User: The target is the restriction system protein Mrr-like N-terminal domain-containing protein from an Actinomycetes bacterium.

Target sequence: MATSSSDSNLPSFNVLQEALLLMFKTFPGQSFTNLEIEKFVVQELGISDDAQKIPREKSRTELQYRLAWARTKAKGAGLIVRDGTKSWKSSP

Starting nanobody, numbered sequentially like the target: QVQLQESGGGLVQAGGSLRLSCAASGSVSGITWMGWYRQAPGKQREFVAISGKTFPLYAGSVKGRFTISRDNAKNTVYLQMNSLEPEDTAVYYCNVRIGTTFYWGQGTQVTVSA

Predicted complex (target, then binder):
């Protein structure tokens, strides 16, 4: 985690990961794209439009960067698996 | 208290269309998600579609055939069901989330004949 400054409006990594995991608990057996996960988390946590626009390097937002890490950690913990190139589902 | 009123179910031939509606009333301030689940006889209730304020999510089995929409001013969610198949036969339940609490409708029967 390398961010600083004005990104204090984003929820912490743990809060983002809990919201991500809630999605897969709420919709077991379903596959969701990275974008669908982002949209779910944004609404679940009430992430403001301004926080959603906080940039990270290249074309990625800070939220997208943190959610990518949250997905990677959840996969490493055996909680979700890939279901295609940009999609995820709960582990069996 | 929250009341959910479903309508629009019925009998339809395979290939046909139906539109379900669910109006939420009562203590409905703060609805985050409105959606639909279904339960066929002898099966577990399964997710169909859910709408956030600006986007939908669909079960894989209905993507491309079903469209969810909502009218936030009326606290009403709609499910347009096209290209219906006999496997879509089920009781369809409205589901609304407020805070951490889920509210369920009584269900409306959808029957798709071959």
């Amino acid at each position: 985690m390398a961010t600083s400054s004005s990104d204090s409006n984003l929820p912490s990594f743990n809060v983002l990961q809990e919201a991500l995991l809630l999605m897969f608990k709420t919709f077991p057996g379903q596959s969701f794209t990275n974008l669908e996960i982002e949209k779910f988390v944004v609404q679940e946590l009430g992430i403001s439009d301004d926080a959603q626009k906080i940039p990270r390097e290249k074309s990625r937002t800070e939220l997208q960067y943190r959610l990518a890490w949250a997905r990677t950690k959840a996969k490493g913990a055996g909680l979700i698996v890939r279901d295609g190139t940009k999609s995820w589902k709960s582990s069996p | 208290q929250v009341q959910l009123q479903e309508s629009g179910g019925g009998l339809v031939q395979a290939g046909g269309s139906l539109r379900l509606s669910c109006a939420a009333s009562g203590s409905v301030s703060g609805i985050t998600w409105m959606g639909w689940y279904r339960q066929a006889p002898g099966k577990q209730r399964e997710f169909v579609a859910i709408s956030g304020k600006t986007f939908p999510l669909y079960a894989g089995s209905v993507k491309g055939r079903f469209t969810i929409s909502r009218d936030n001013a009326k606290n009403t969610v709609y499910l347009q069901m096209n290209s219906l198949e006999p496997e879509d036969t089920a009781v369809y339940y409205c589901n609304v989330r407020i805070g951490t609490t889920f509210y369920w409708g009584q269900g409306t029967q959808v029957t798709v004949s071959a």

Advisor: All structures and changes in binding discussed here come from computation, not experiment.

User: The binder's R97, in CDR3, forms a salt bridge with target E44. Is predicted binding worse or better with R97Y?

Advisor: Far worse, so R97 stays. The design has no reliably modelled complex. Tyrosine lacks the positive charge that pairs with E44, which suggests that this salt bridge is an anchor.

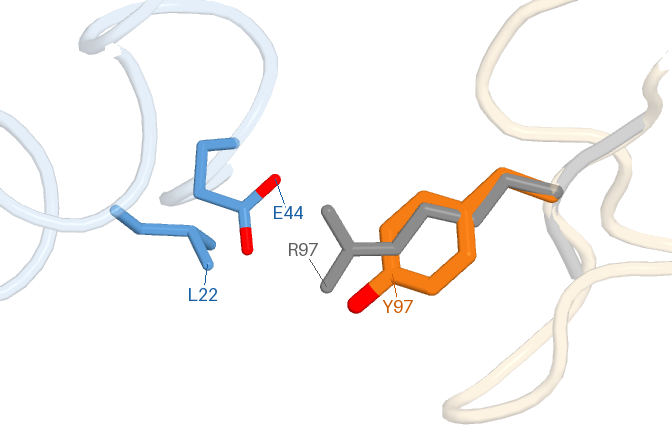
R97Y overlaid on the earlier design's pose near target L22 and E44, with the old side chain gray, the new one orange and target residues blue. Each close-up shows one of several predicted models, with close polar atoms joined by dashes; the description keeps to bonds found in a majority of the models.

User: T101, also in the binder's CDR3, has no consistent target contact. Does T101V gain or lose predicted affinity?

Advisor: Neither; it is about the same, and T101 stays. Valine makes no lasting contact either, so trading a hydroxyl for a methyl probably goes unnoticed by the target.

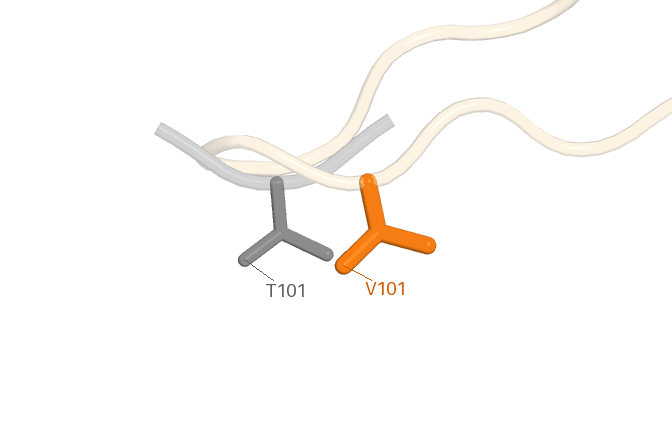
T101V, with no target residue close enough to draw.

User: The binder's T32, in CDR1, has a backbone hydrogen bond to target Q43. Is the T32N design expected to hold on as well?

Advisor: Yes, and even better, so it becomes the running best. N32 makes the same bond, which leaves the gain unexplained by its contacts. Asparagine, unbranched at its beta carbon, may suit the loop's shape better.

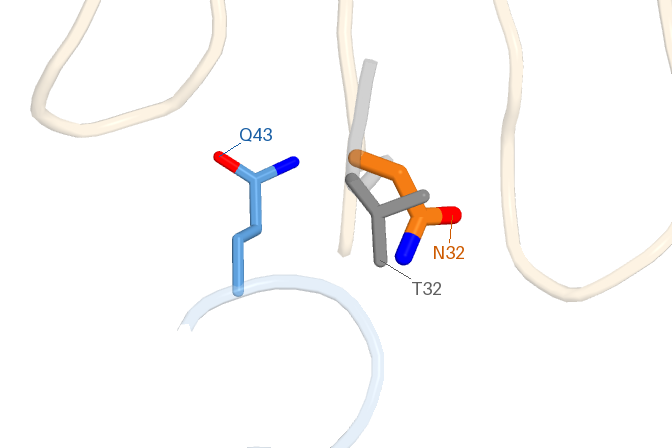
T32N beside target Q43.

User: A59, in the binder's CDR2, just grazes target Q30. How does A59Y affect the modelled bound state?

Advisor: It is strongly destabilised, and A59 stays. No dependable binding arrangement emerges. A large ring may not fit so near the target's Q30 loop, where the neighbouring binder G60 makes a backbone hydrogen bond.

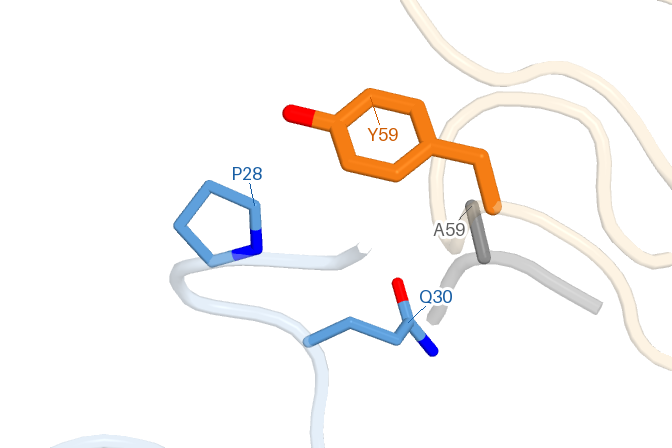
A59Y with target P28 and Q30.

User: The binder's N32 bonds to target Q43 through the backbone. Rate N32K as positive, negative or null for predicted affinity.

Advisor: Null, most likely, so N32 stays. Lysine keeps that bond and lies against target E44, adding a salt bridge and a hydrogen bond to its backbone. Binder Y37 also gains a hydrogen bond to the backbone of target T26 and contact with target F27. The cost of immobilising and desolvating a flexible, charged side chain may cancel these additions.

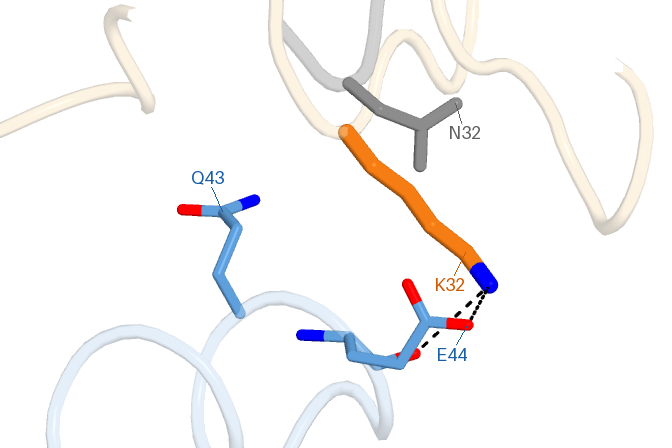
N32K with target Q43 and E44.

User: The binder's I50, in CDR2, rests against target F27. True or false: I50L and the running best are predicted to bind about equally?

Advisor: False; the design is predicted to bind worse, and I50 stays. Leucine still meets F27, but binder W33 loses the contacts it has in the running best with target T26 and F27. Moving the side chain's branch may disturb this hydrophobic cluster.

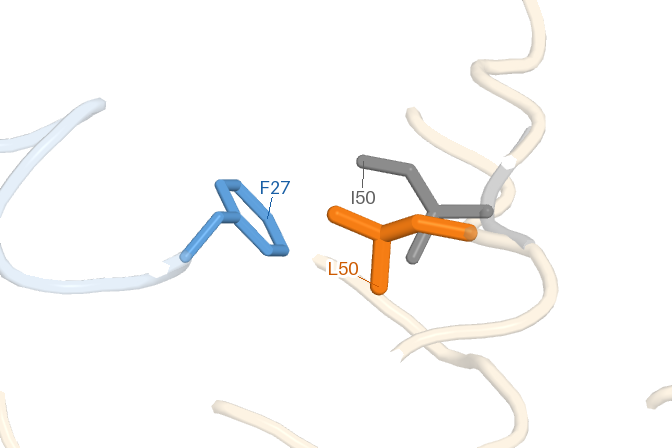
I50L beside target F27.

User: L57, in the binder's CDR2, nestles among target M23, F27, F32 and E36. Is predicted binding worse or better with L57D?

Advisor: Much worse, and the replacement is dropped. The binder cannot be placed with any certainty. Aspartate would bring a negative charge into a mostly hydrophobic pocket, next to the acidic E36, and both features probably count against it.

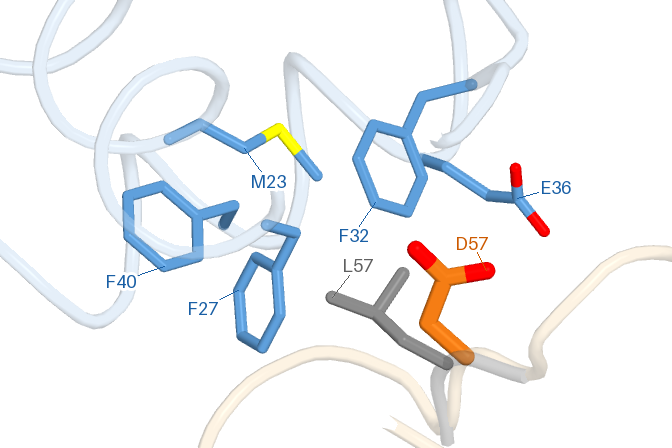
L57D overlaid on the earlier design's pose, with target M23, F27, F32, E36 and F40.

User: L57M changes the same leucine in that pocket. Does it gain or lose predicted affinity?

Advisor: It loses a great deal, so L57 stays. Again the complex is uncertain. Methionine is hydrophobic but unbranched and more flexible, so hydrophobicity alone seems insufficient here.

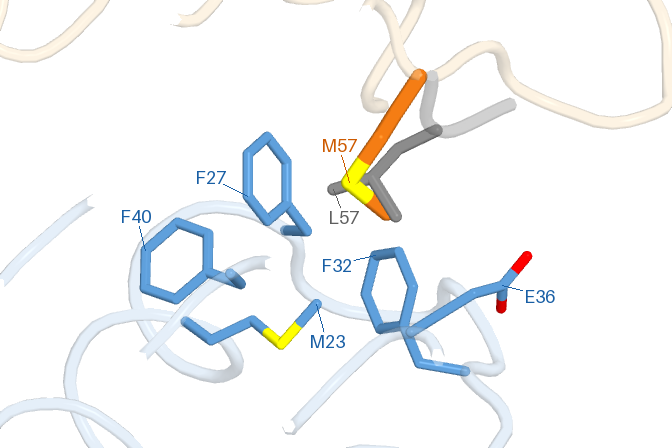
L57M with target M23, F27, F32, E36 and F40.

User: And with L57I in that pocket, is the design expected to hold on as well?

Advisor: No, far less well, and leucine is kept. Even its isomer yields no trustworthy placement. Together, these three replacements suggest that the pocket selects for leucine's particular shape.

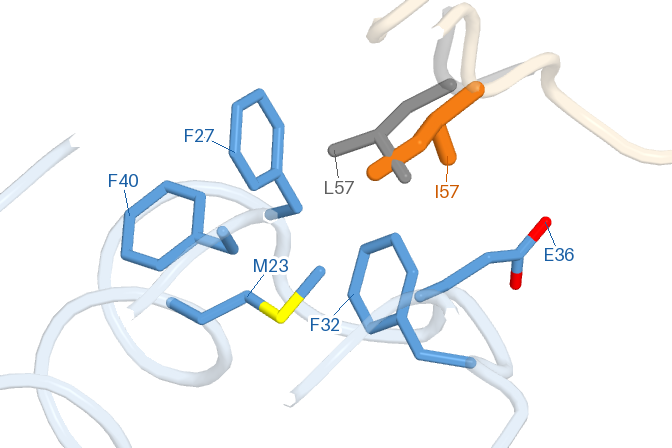
L57I with target M23, F27, F32, E36 and F40.

User: The binder's Y58, in CDR2, only brushes target Q30. What does Y58R do to the modelled bound state?

Advisor: It destabilises it, so Y58 stays. Arginine finds no steady partner, and binder W33 shifts from target T26 and F27 to Q43. Tyrosine may matter indirectly, by supporting the stretch of binder that carries L57.

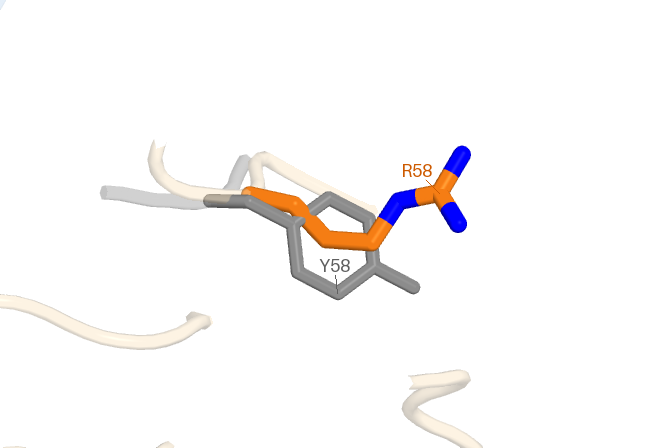
Y58R, with no target residue near enough to show.

User: I31, in the binder's CDR1, has no persistent target contact. Is I31P positive, negative or null for predicted affinity?

Advisor: Null, most likely, and I31 stays. Proline skims target Q43. Binder W33 leaves target T26 and F27, instead leaning on Q43 and hydrogen bonding to E44. These changes may offset each other, so losing those W33 contacts need not be costly.

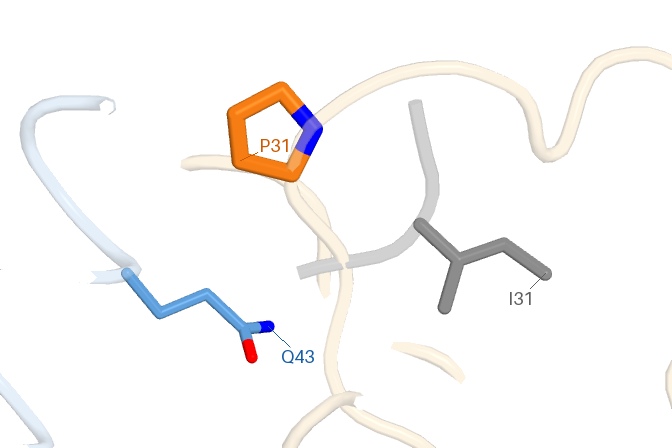
I31P near target Q43, with the old binder overlaid on the new pose.

User: The binder's F102, in CDR3, also lacks regular target contact. True or false: F102H and the running best are predicted to bind about equally?

Advisor: False; the design is predicted to bind better and becomes the running best. Histidine does not engage the target either, so contacts offer no explanation. A smaller, more polar ring might influence how CDR3 sits.

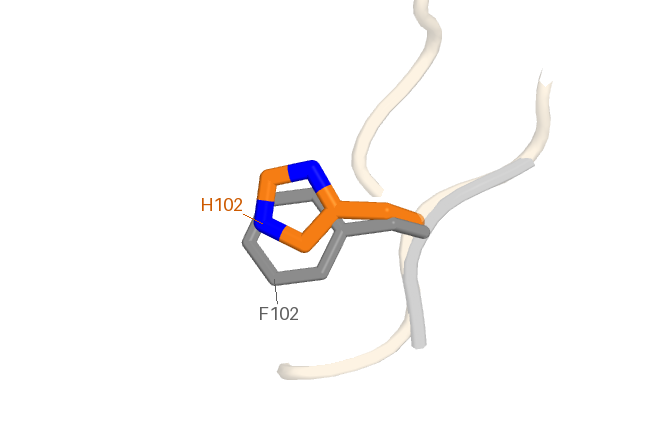
F102H, with no target residue within drawing range.

User: F55, in the binder's CDR2, lies against target K39, F40 and Q43. Is predicted binding worse or better with F55R?

Advisor: Far worse, so F55 stays. No well-defined complex is predicted. The ring probably supplies nonpolar packing along this target helix, which arginine replaces poorly while bringing a positive charge near K39.

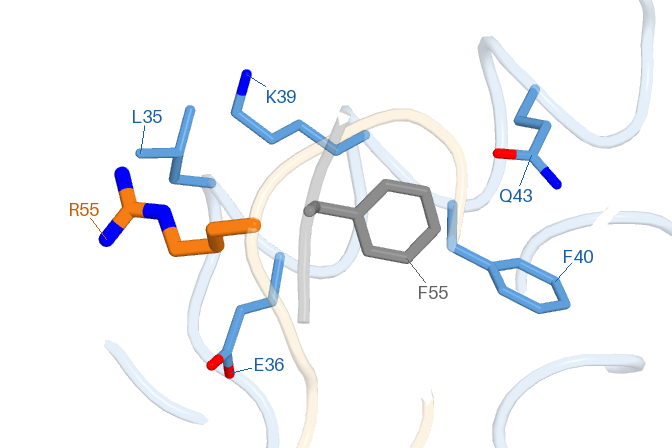
F55R overlaid on the earlier design's pose, with target L35, E36, K39, F40 and Q43.

User: The binder's K53, in CDR2, rests against target Q43 and shares a backbone hydrogen bond with it. Does K53S gain or lose predicted affinity?

Advisor: It loses heavily, and K53 stays. Serine makes only glancing contact with Q43, and the bond disappears. The short side chain may leave the loop poorly seated in this design, though the contacts hardly account for so large a loss.

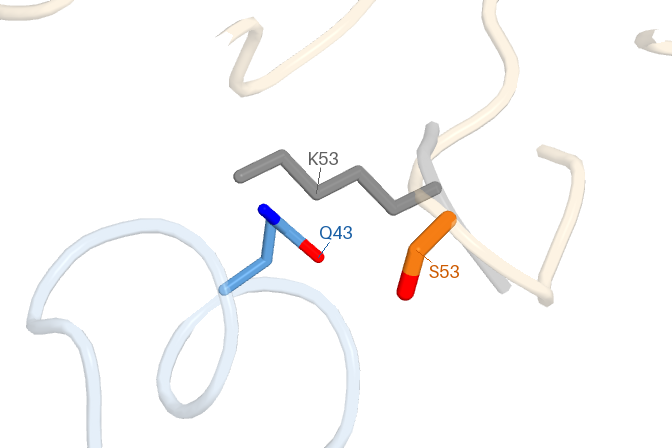
K53S beside target Q43.

User: The binder's G52, in CDR2, has only faint contact with target Q43. Is the G52L design expected to hold on as well?

Advisor: Yes, and even better, making it the running best. Leucine settles against target K39, F40 and Q43. Binder F55 trades target F40 and Q43 for L35 and E36, while binder L57 loses target F27. Leucine probably fills space that glycine leaves empty, extending the packing along the helix.

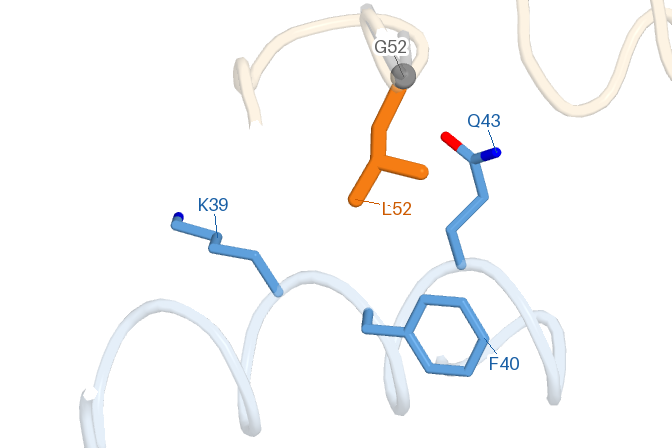
G52L with target K39, F40 and Q43.

User: With L52 present, binder K53 still has its backbone hydrogen bond to target Q43. How does K53N affect the modelled bound state?

Advisor: It is essentially unaltered, and K53 stays. Like serine, asparagine loses the bond and only grazes Q43, so the bond alone cannot explain serine's result. L52 may now compensate, or asparagine may suit the loop better; both side chain and background differ, so the two explanations cannot be separated.

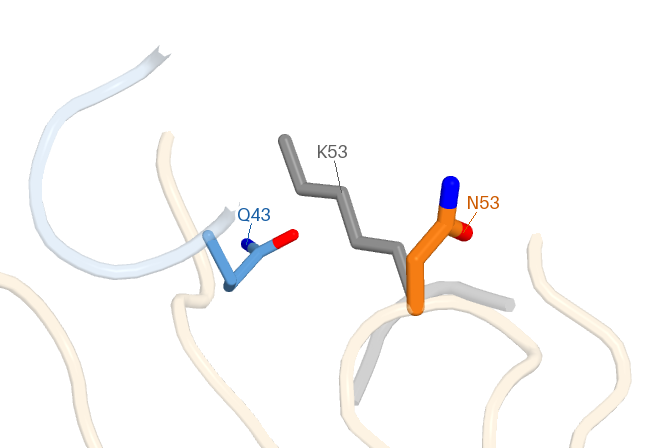
K53N beside target Q43.

User: Binder Y58 still just brushes target Q30. Rate Y58W as positive, negative or null for predicted affinity.

Advisor: Negative, most likely, so Y58 stays. Tryptophan has the same marginal contact, which does not explain the loss. As with arginine, tyrosine's own fit within the binder may be what is missing.

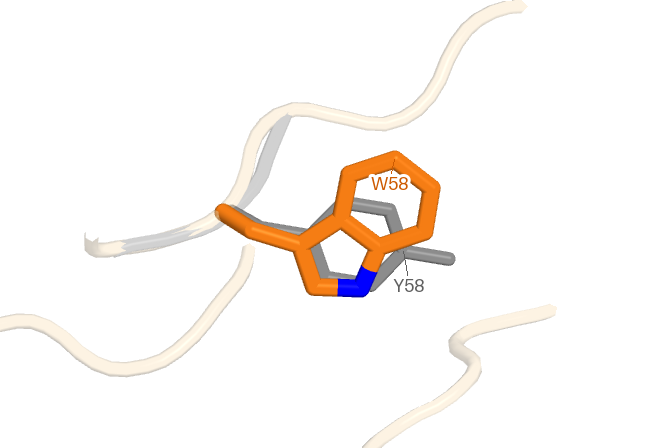
Y58W, with no target residue close enough to draw.

User: Binder F55 now lies against target L35, E36 and K39. True or false: F55N and the running best are predicted to bind about equally?

Advisor: False; the design is predicted to bind far worse, and F55 stays. Asparagine retains only K39, and binder L52 loses its own contact with that target residue. Together with the arginine result, this suggests the position needs a large nonpolar surface.

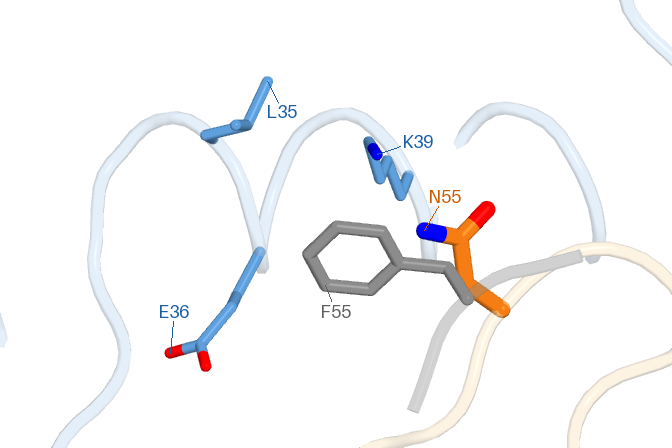
F55N with target L35, E36 and K39.

User: Which design is best overall?

Advisor: The one carrying T32N+G52L+F102H. It is predicted to bind far better than the start, with a confidently modelled interface.

Final sequence: QVQLQESGGGLVQAGGSLRLSCAASGSVSGINWMGWYRQAPGKQREFVAISLKTFPLYAGSVKGRFTISRDNAKNTVYLQMNSLEPEDTAVYYCNVRIGTTHYWGQGTQVTVSA

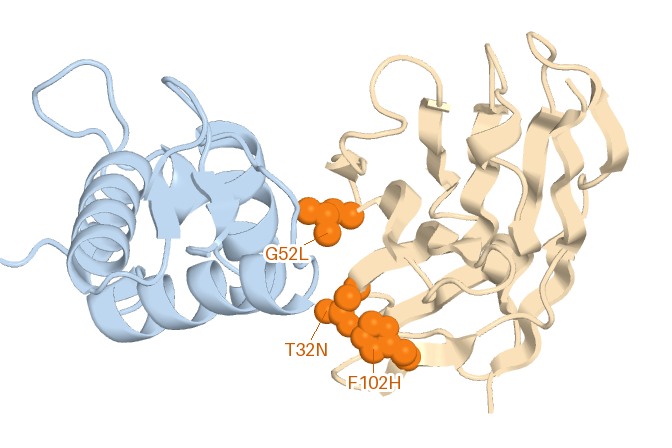
The whole final complex, with the target pale blue, the binder pale orange and side chains that differ from the start as orange spheres.

User: What does this target want from a binder?

Advisor: The predictions favor closely fitted hydrophobic side chains, led by CDR2. That means leucine at binder position 57 against target M23, F32 and E36, phenylalanine at 55 against target L35, E36 and K39, and leucine at 52 against target K39, F40 and Q43. Isoleucine at binder position 50 covers target F27, along with binder W33 and F47.

Around this core, they favor keeping binder R97 paired with target E44, and asparagine or lysine at 32 for the backbone bond to target Q43. Binder K63 pairs with target E36 and binder G60 bonds to target Q30, though neither is varied here. Histidine at 102 and tyrosine at 58 are preferred, perhaps for indirect reasons.

They disfavor polar or charged replacements at binder positions 55 and 57, even similar hydrophobic substitutes at 50 and 57, a bulky ring at 59, tyrosine at 97, and serine at 53, at least alongside G52.